User: How does this antibody Fv sit on its target, a DUF7739 domain-containing protein from Streptomyces?

Target: MGWSISHGGTCHGYSYSGVDELVHRCSGILTRRDLDRVKKVMRPGSGDAFKVKPKQAREVGEALVLAAGYLPPEWGDMARQIGQSALRAASANEPWMWS

Starting design: VH: QVQLVQSGAEVKKPGASVKVSCKASGYDDDSYAVSWVRQAPGQGLEWMGVILGGGSPNYAQKLQGRVTMTTDTSTSTAYMELRSLRSDDTAVYYCARPLSVNNMVWGQGTTVTVSS VL: DIQMTQSPSSLSASVGDRVTITCRASEDISNSVSWYQQKPGKAPKLLIYAASISLTGVPSRFSGSGSGTDFTLTISSLQPEDFATYYCQQNRGSPTFGQGTKLEIK

The predicted pose of the binder on its target:
Amino acid sequence: MGWSISHGGTCHGYSYSGVDELVHRCSGILTRRDLDRVKKVMRPGSGDAFKVKPKQAREVGEALVLAAGYLPPEWGDMARQIGQSALRAASANEPWMWS
Amino acid sequence: QVQLVQSGAEVKKPGASVKVSCKASGYDDDSYAVSWVRQAPGQGLEWMGVILGGGSPNYAQKLQGRVTMTTDTSTSTAYMELRSLRSDDTAVYYCARPLSVNNMVWGQGTTVTVSS
Amino acid sequence: DIQMTQSPSSLSASVGDRVTITCRASEDISNSVSWYQQKPGKAPKLLIYAASISLTGVPSRFSGSGSGTDFTLTISSLQPEDFATYYCQQNRGSPTFGQGTKLEIK
């Protein structure tokens, strides 16, 4: 099915293939360092639930929001939604949840 | 420290073409996206397009059909070619690259003058 | 294309003033706004992206806010080096710039 991405009770659902495609589309946009940060979270290697610490969430969120401006609107909107979720968690100093 | 160095000023006649280069110097193996922006004398900024890693361009609708953006990864150089030049294409042309989420680098600008 | 309407087109202010520049988008663009500073004869400099995220090295007196259609750049205490032209840019669709705000010394 997919990922449920959440902070605080607000959640968004995305298919596994949709998340994987978004990461792929970032490869022509982000630096290798930022792409690796995004991959570490968004391509975790299993479907097991995990938490992302606020600092890591900020790094990923900023990368996704920057990348969004270089993506077609449908993918850019997805990147912004995911990135804003990460940034909300980072700003609250709370974990960013993937399940 | 990475810099973007653009090719020199050009004077062209209407109907001609211009190709501006944008070379990354220094360490720059981490970013492939290159945006192009122009500015006519005394006017505001106008986005022209972007070329992503892998060579996929996206152009401003106003310029579709007249512009081609390319890259040569072996020389770390991006190119913007504008064809069928008109006097209102007279502008300073800039390239820009994001080197990280918090570091955007601009070229020095290339003045293109189109006059008969 | 999404149109960005920037106001005012020019502004006179003194060192130490609080300055506010606004942009309005022709449709909802969430937070997809960048702010640029440009001094005469120089390339533009990106200050803020995603409406409110400042680039490294941008002085803390610069802040951005807004979501949806209305966006604001604020300079909390104007410094001599801040006299420049400022542009907003949307990047949800094909990018477009506002027409600019020239900030001049009073």

Reply: All structures and outcomes here are computed, not measured. Binder residues are marked VH or VL and numbered sequentially along each chain; unmarked residues are the target's.

VH Ala33, Val50 and Pro98 gather around target Tyr70. VH Leu52 rests on Ile29, VH Gly53 hydrogen-bonds to Gly28 backbone to backbone, and VH Val101 lies against Glu62 and Ala63. VL covers target Val65, Leu66 and Gly69 and makes polar contacts with Asp77, Arg80 and Gln84. This design is our first baseline.

User: What does VH Asp29→Phe/Val101→Gly do?

Reply: Predicted affinity falls sharply, and no reliable pose emerges. VH Asp29 only grazes Arg32, but VH Val101 has its packing plus a backbone hydrogen bond to Asp34. Glycine may leave a gap and loosen the loop, though either swap could be responsible.

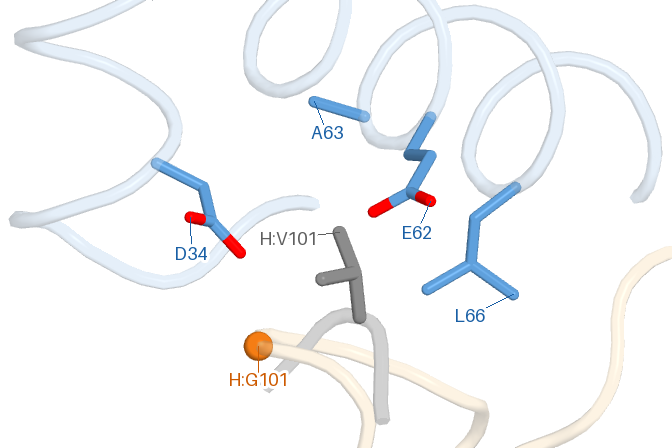
VH Val101→Gly, overlaid on the earlier pose, with the old side chain gray, the new residue orange, and target Asp34, Glu62, Ala63 and Leu66 blue. Throughout, dashed lines are the polar contacts of just the one model drawn; some don't hold up in repeat predictions, and the text doesn't count them.

User: And VH Asp30→Gln/Leu52→Ala?

Reply: This variant is far less likely to bind, by the model, which cannot place it confidently. Glutamine lacks the charge for VH Asp30's salt bridge to Arg32, and alanine probably cannot cover Ile29 as leucine does.

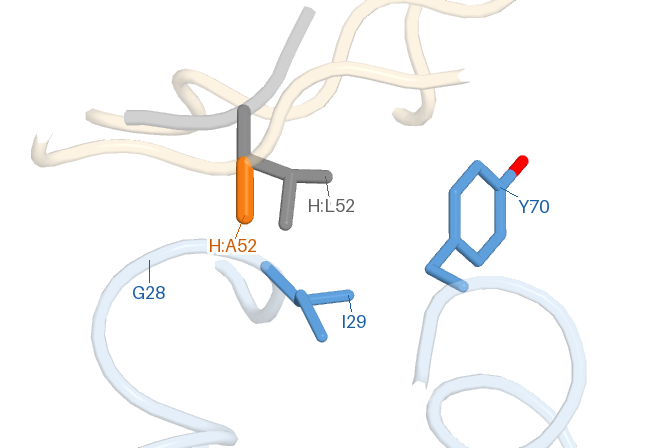
VH Leu52→Ala beside target Gly28, Ile29 and Tyr70.

User: What about VH Tyr32→Pro/VL Gly93→Tyr?

Reply: Predicted affinity rises, making this the baseline. VH Tyr32 hardly reaches Gly28, whereas proline nestles against Gly28 and Ile29. VL Tyr93 meets Pro73, where glycine has no lasting contact. Both plausibly bury more nonpolar surface. VH Asp29 and Ser31 also gain hydrogen bonds to the target backbone, although VL Asn91 loses its bond to Arg80 and VL Arg92 now sits near that like charge.

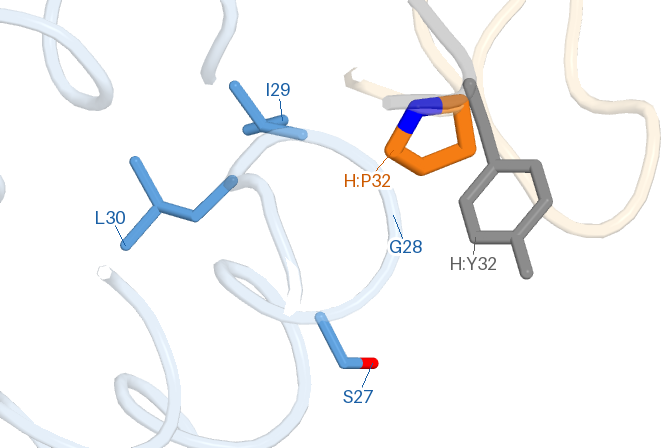
VH Tyr32→Pro with target Ser27 through Leu30.

User: How does VH Gly53→Ala/Leu99→Tyr fare?

Reply: It is predicted to be harmful. Alanine keeps the Gly28 backbone bond and adds packing, while tyrosine, like leucine, only brushes Thr31. However, VH Asp29 loses its bond to Arg33, suggesting a small shift in the neighboring loop.

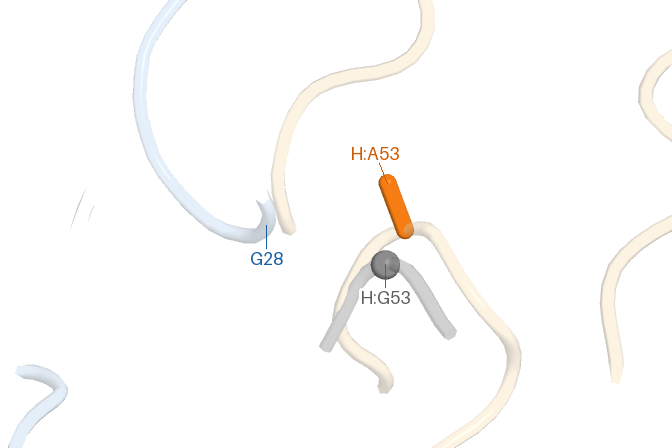
VH Gly53→Ala next to target Gly28.

User: And VH Ala33→Met/Gly53→Ser?

Reply: Predicted affinity falls. Methionine reaches Ile29 as well as Tyr70, and serine retains the Gly28 bond, but VH Asp29 and Ser31 lose their bonds to the target backbone. The extra bulk may displace their loop.

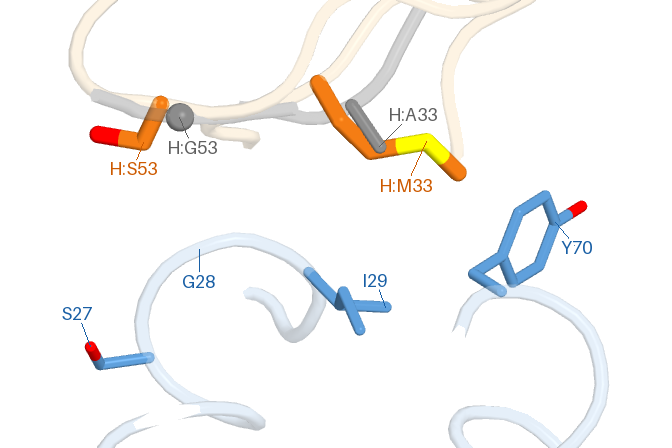
VH Ala33→Met/Gly53→Ser with target Gly28, Ile29 and Tyr70.

User: What happens with VH Asp29→Gln/Ser100→Asn?

Reply: The pair is predicted to be harmless, and the baseline stays. Glutamine gives up aspartate's bonds to the Arg32 and Arg33 backbone, while asparagine remains as peripheral as serine. Those bonds appear dispensable, so their loss alone is a weak explanation for earlier setbacks.

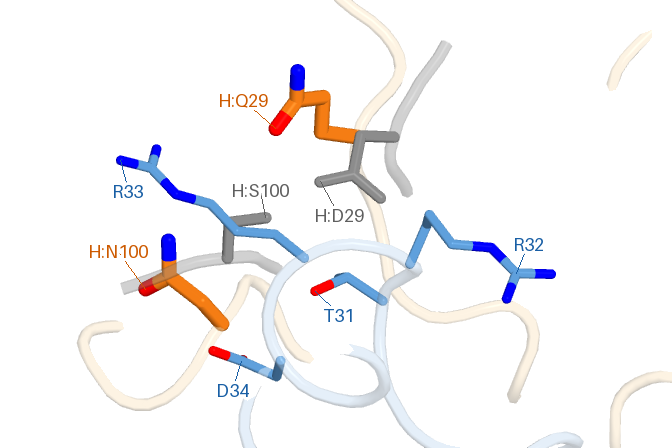
VH Asp29→Gln/Ser100→Asn with target Thr31 through Asp34.

User: What about VH Ser35→Gln/Gly53→Leu?

Reply: By the model, binding becomes less likely. VH position 35 skims Tyr70 either way, but leucine loses the Gly28 backbone bond. Such a close approach between backbones may leave little room for a side chain.

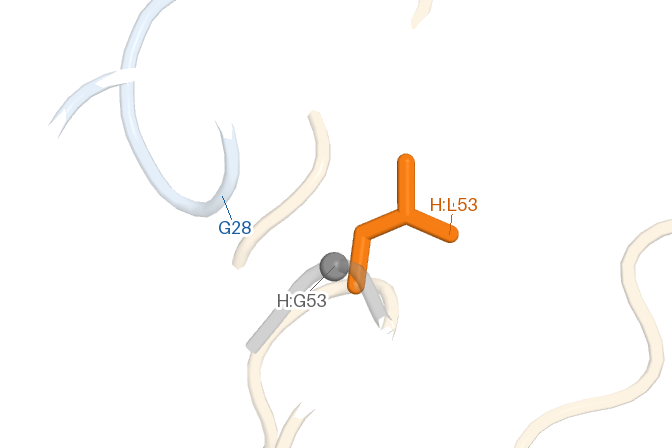
VH Gly53→Leu beside target Gly28.

User: And VH Asp29→Phe/Leu52→Asp?

Reply: Predicted affinity falls steeply, with no dependable pose. Phenylalanine's side chain cannot make aspartate's hydrogen bonds. Replacing leucine would also put a charge against Ile29 and Tyr70, probably a costly place to shed water.

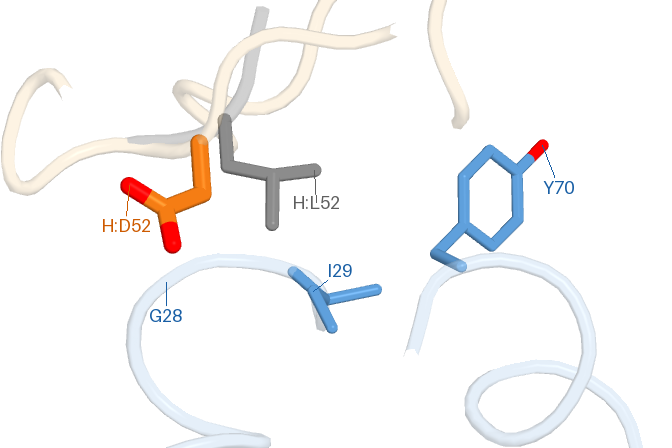
VH Leu52→Asp with target Gly28, Ile29 and Tyr70.

User: What does VH Leu52→Ile/Gly53→Ser do?

Reply: These swaps are predicted to be harmful. Isoleucine keeps Ile29 but trades Tyr70 for Gly28. Serine preserves glycine's backbone bond, while VH Ser31 loses its bond to Ile29. Shape may matter here as well as hydrophobicity.

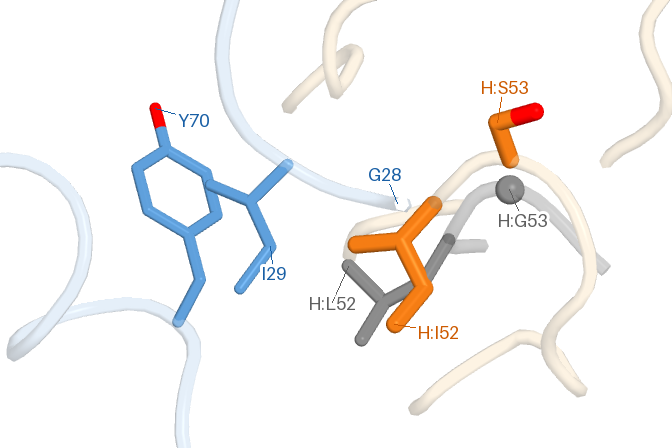
VH Leu52→Ile/Gly53→Ser near target Gly28, Ile29 and Tyr70.

User: How about VH Asp29→Thr/Ser31→Arg?

Reply: Predicted affinity falls. Both positions lose their bonds to the target backbone, and VH Pro32 and Leu52 come away from target Ile29. The loop seems to rearrange, and new contacts from VH Asp30 apparently fail to compensate.

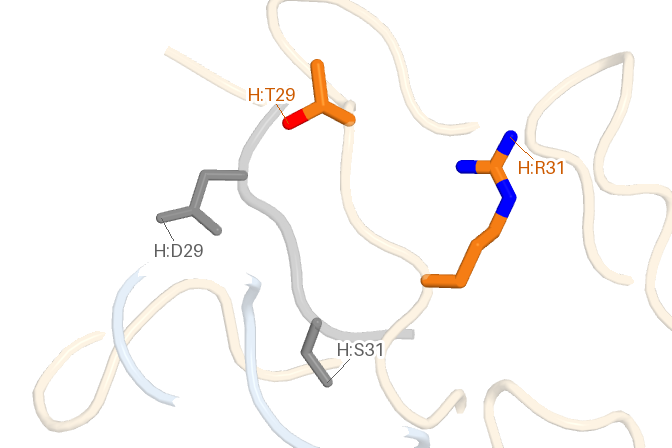
VH Asp29→Thr/Ser31→Arg, with the old binder overlaid on the new pose.

User: And VH Pro32→Phe/Gly53→Lys?

Reply: The model makes this variant less likely to bind. Phenylalanine finds no stable contact to replace proline's fit against Gly28 and Ile29. Lysine keeps the Gly28 bond, though losing glycine may also cost something.

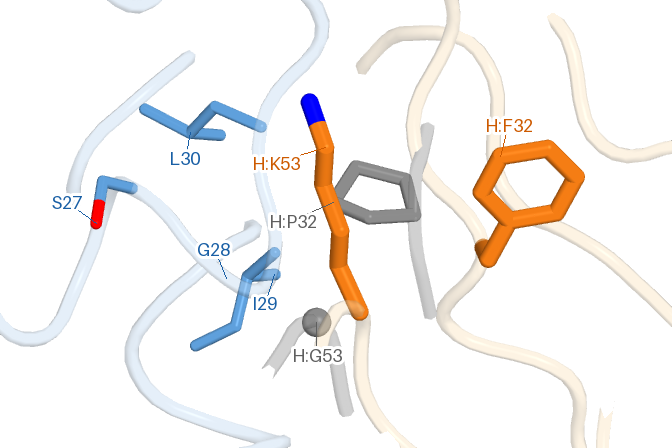
VH Pro32→Phe/Gly53→Lys with target Ser27 through Leu30.

User: What about VH Asn102→Lys/VL Pro95→Ala?

Reply: The pair is predicted to be helpful and joins the baseline. Asparagine scarcely reaches Glu62, but the longer, positive lysine forms a salt bridge with it. That is the likelier cause, since VL position 95 has no persistent target contact, though an indirect effect remains possible.

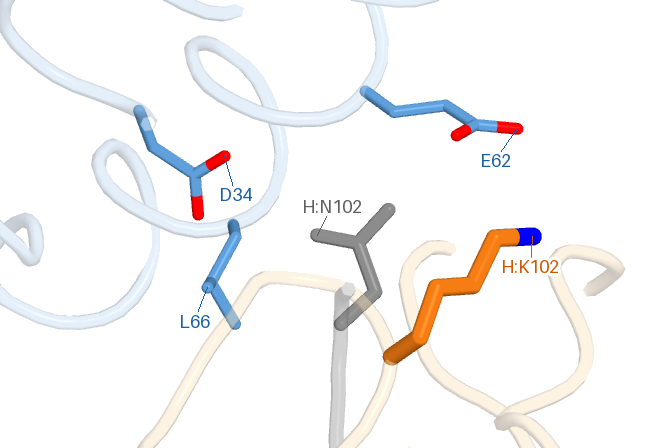
VH Asn102→Lys among target Asp34, Glu62 and Leu66.

User: How does VL Asn31→Ser/Arg92→Tyr fare?

Reply: Predicted affinity holds about level, so neither is kept. Serine retains the Gln84 hydrogen bond but stops leaning on Arg80. Tyrosine exchanges the Asp77 salt bridge for a hydrogen bond and lies across Pro73, Asp77 and Arg80, while VL Ser32 loses its Arg80 bond. Gains and losses may cancel.

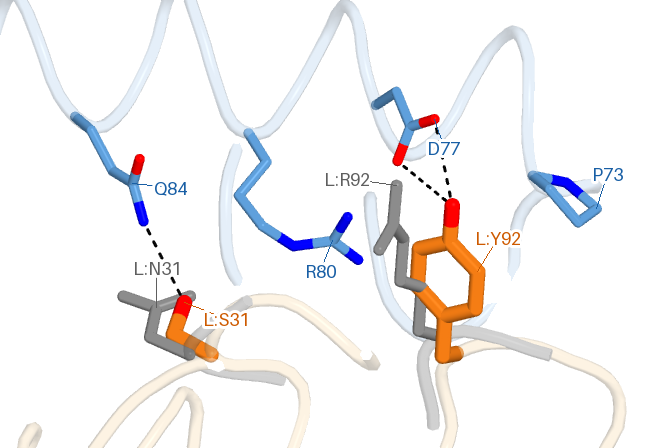
VL Asn31→Ser/Arg92→Tyr with target Pro73, Asp77, Arg80 and Gln84.

User: And VH Leu99→Ala/VL Asn31→Asp?

Reply: Binding is more likely, by the model, and both swaps enter the baseline. Aspartate, similar in shape to asparagine, keeps the Gln84 bond and Arg80 packing while adding a salt bridge to Arg80. That charge pairing is the plausible gain, as VH position 99 still only grazes Thr31, but the swaps are not separated.

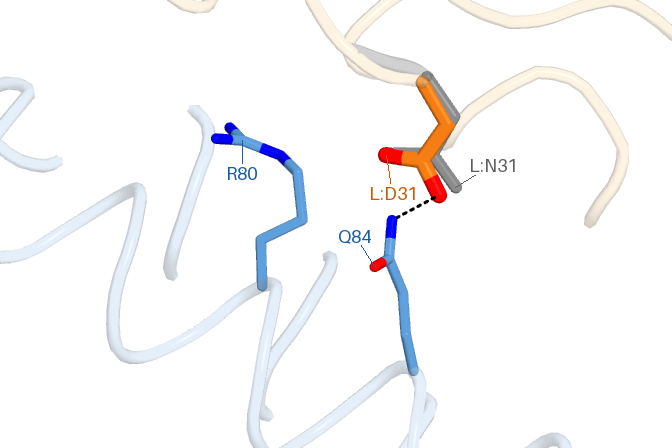
VL Asn31→Asp beside target Arg80 and Gln84.

User: What happens with VH Asp28→Thr/VL Arg92→Tyr?

Reply: It is predicted to be harmless, leaving the baseline unchanged. Threonine drops a marginal contact with Arg32, and tyrosine again replaces the Asp77 salt bridge with packing and a hydrogen bond. VH Asp29 gains a salt bridge to Arg32, perhaps offset by VH Pro98 leaving Tyr70.

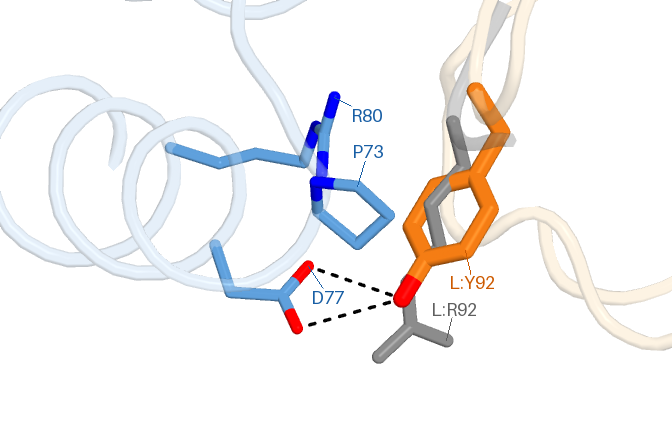
VL Arg92→Tyr with target Pro73, Asp77 and Arg80.

User: How about VH Gly53→Leu/Ser100→Asp?

Reply: Predicted affinity falls. Leucine again breaks the Gly28 backbone bond. Aspartate makes only glancing contacts, as serine does, though its charge near Asp34 could add repulsion.

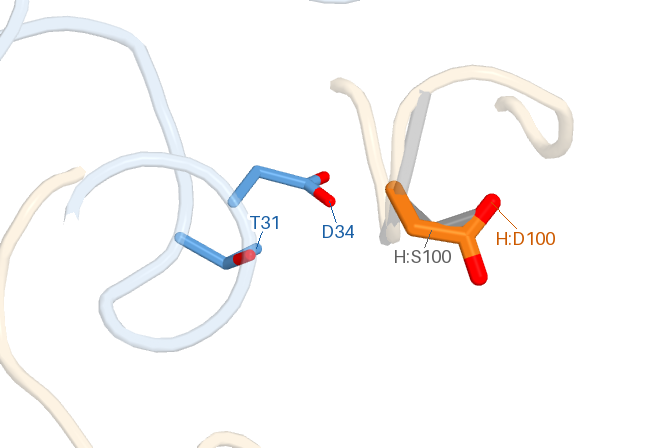
VH Ser100→Asp near target Thr31 and Asp34.

User: And VL Asn91→Phe/Arg92→Val?

Reply: By the model, binding is about as likely, and the baseline stands. Phenylalanine keeps Gly69 and adds Tyr70, which VH Pro98 releases. Valine forfeits the Asp77 salt bridge but removes a positive charge beside Arg80, possibly an even trade.

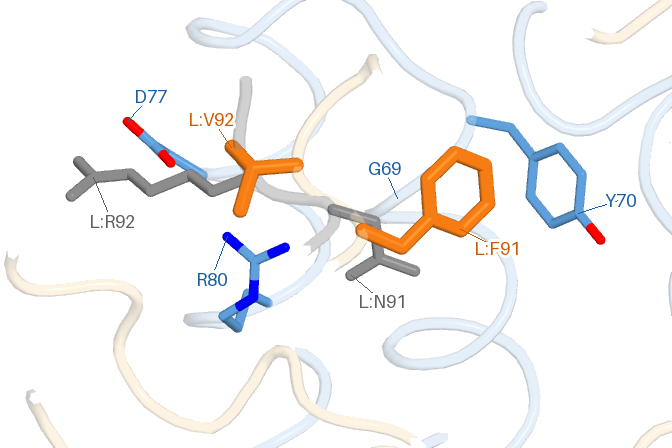
VL Asn91→Phe/Arg92→Val with target Gly69, Tyr70, Asp77 and Arg80.

User: What does VL Ser30→Trp/Ile53→His do?

Reply: The combination is predicted to be harmful. Tryptophan covers Asp77 and Arg80, where serine contributes little, and histidine contacts Leu87 in place of isoleucine's Glu62. Meanwhile, VH Ala33 and Leu52 lose target Tyr70, and VL Tyr49 loses its bond to the Glu62 backbone. The new contacts may tilt the antibody off its central patch.

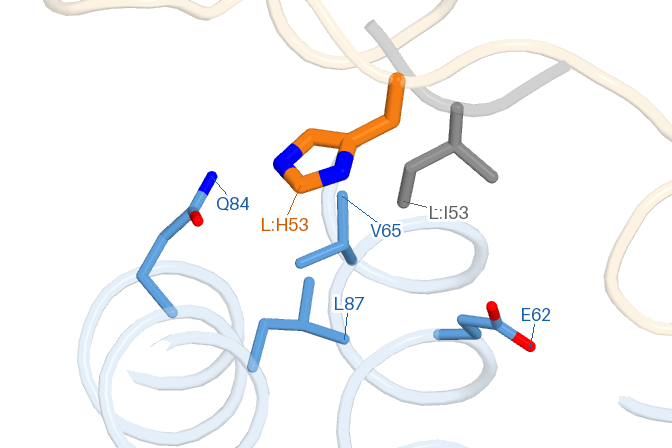
VL Ile53→His among target Glu62, Val65, Gln84 and Leu87.

User: Which design comes out best?

Reply: The baseline carrying VH Tyr32→Pro/Leu99→Ala/Asn102→Lys and VL Asn31→Asp/Gly93→Tyr/Pro95→Ala. Its predicted affinity is far above the starting design's, and its interface is modelled with confidence.

Final design: VH: QVQLVQSGAEVKKPGASVKVSCKASGYDDDSPAVSWVRQAPGQGLEWMGVILGGGSPNYAQKLQGRVTMTTDTSTSTAYMELRSLRSDDTAVYYCARPASVKNMVWGQGTTVTVSS VL: DIQMTQSPSSLSASVGDRVTITCRASEDISDSVSWYQQKPGKAPKLLIYAASISLTGVPSRFSGSGSGTDFTLTISSLQPEDFATYYCQQNRYSATFGQGTKLEIK

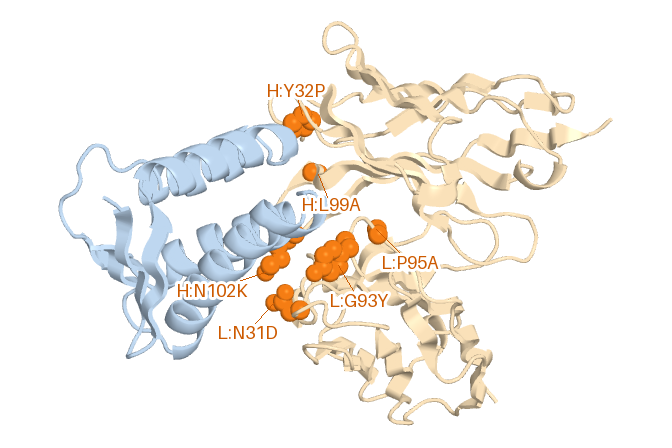
The final complex, with the target pale blue, the binder pale orange and changed side chains as orange spheres.

User: What does this target want from a binder?

Reply: The predictions favor snug nonpolar packing over target Ile29 and Tyr70, supplied by VH Pro32, Ala33, Val50, Leu52 and Pro98. VH Val101 and VL Tyr49 cover the helix around target Leu66, and VL Tyr93 lays a ring on Pro73. Nearby, they favor complementary charges: VH Lys102 for Glu62 and VL Asp31 for Arg80. VL position 92 is more forgiving, accepting arginine, tyrosine or valine.

They also favor glycine at VH 53, since every variant replacing it fares worse, even when the backbone bond survives. They argue against shrinking or charging VH Leu52, stripping VH Val101, placing phenylalanine at VH 29, and adding bulk that gains local contacts while disturbing others. Because all swaps come in pairs, these single-position preferences remain inferences.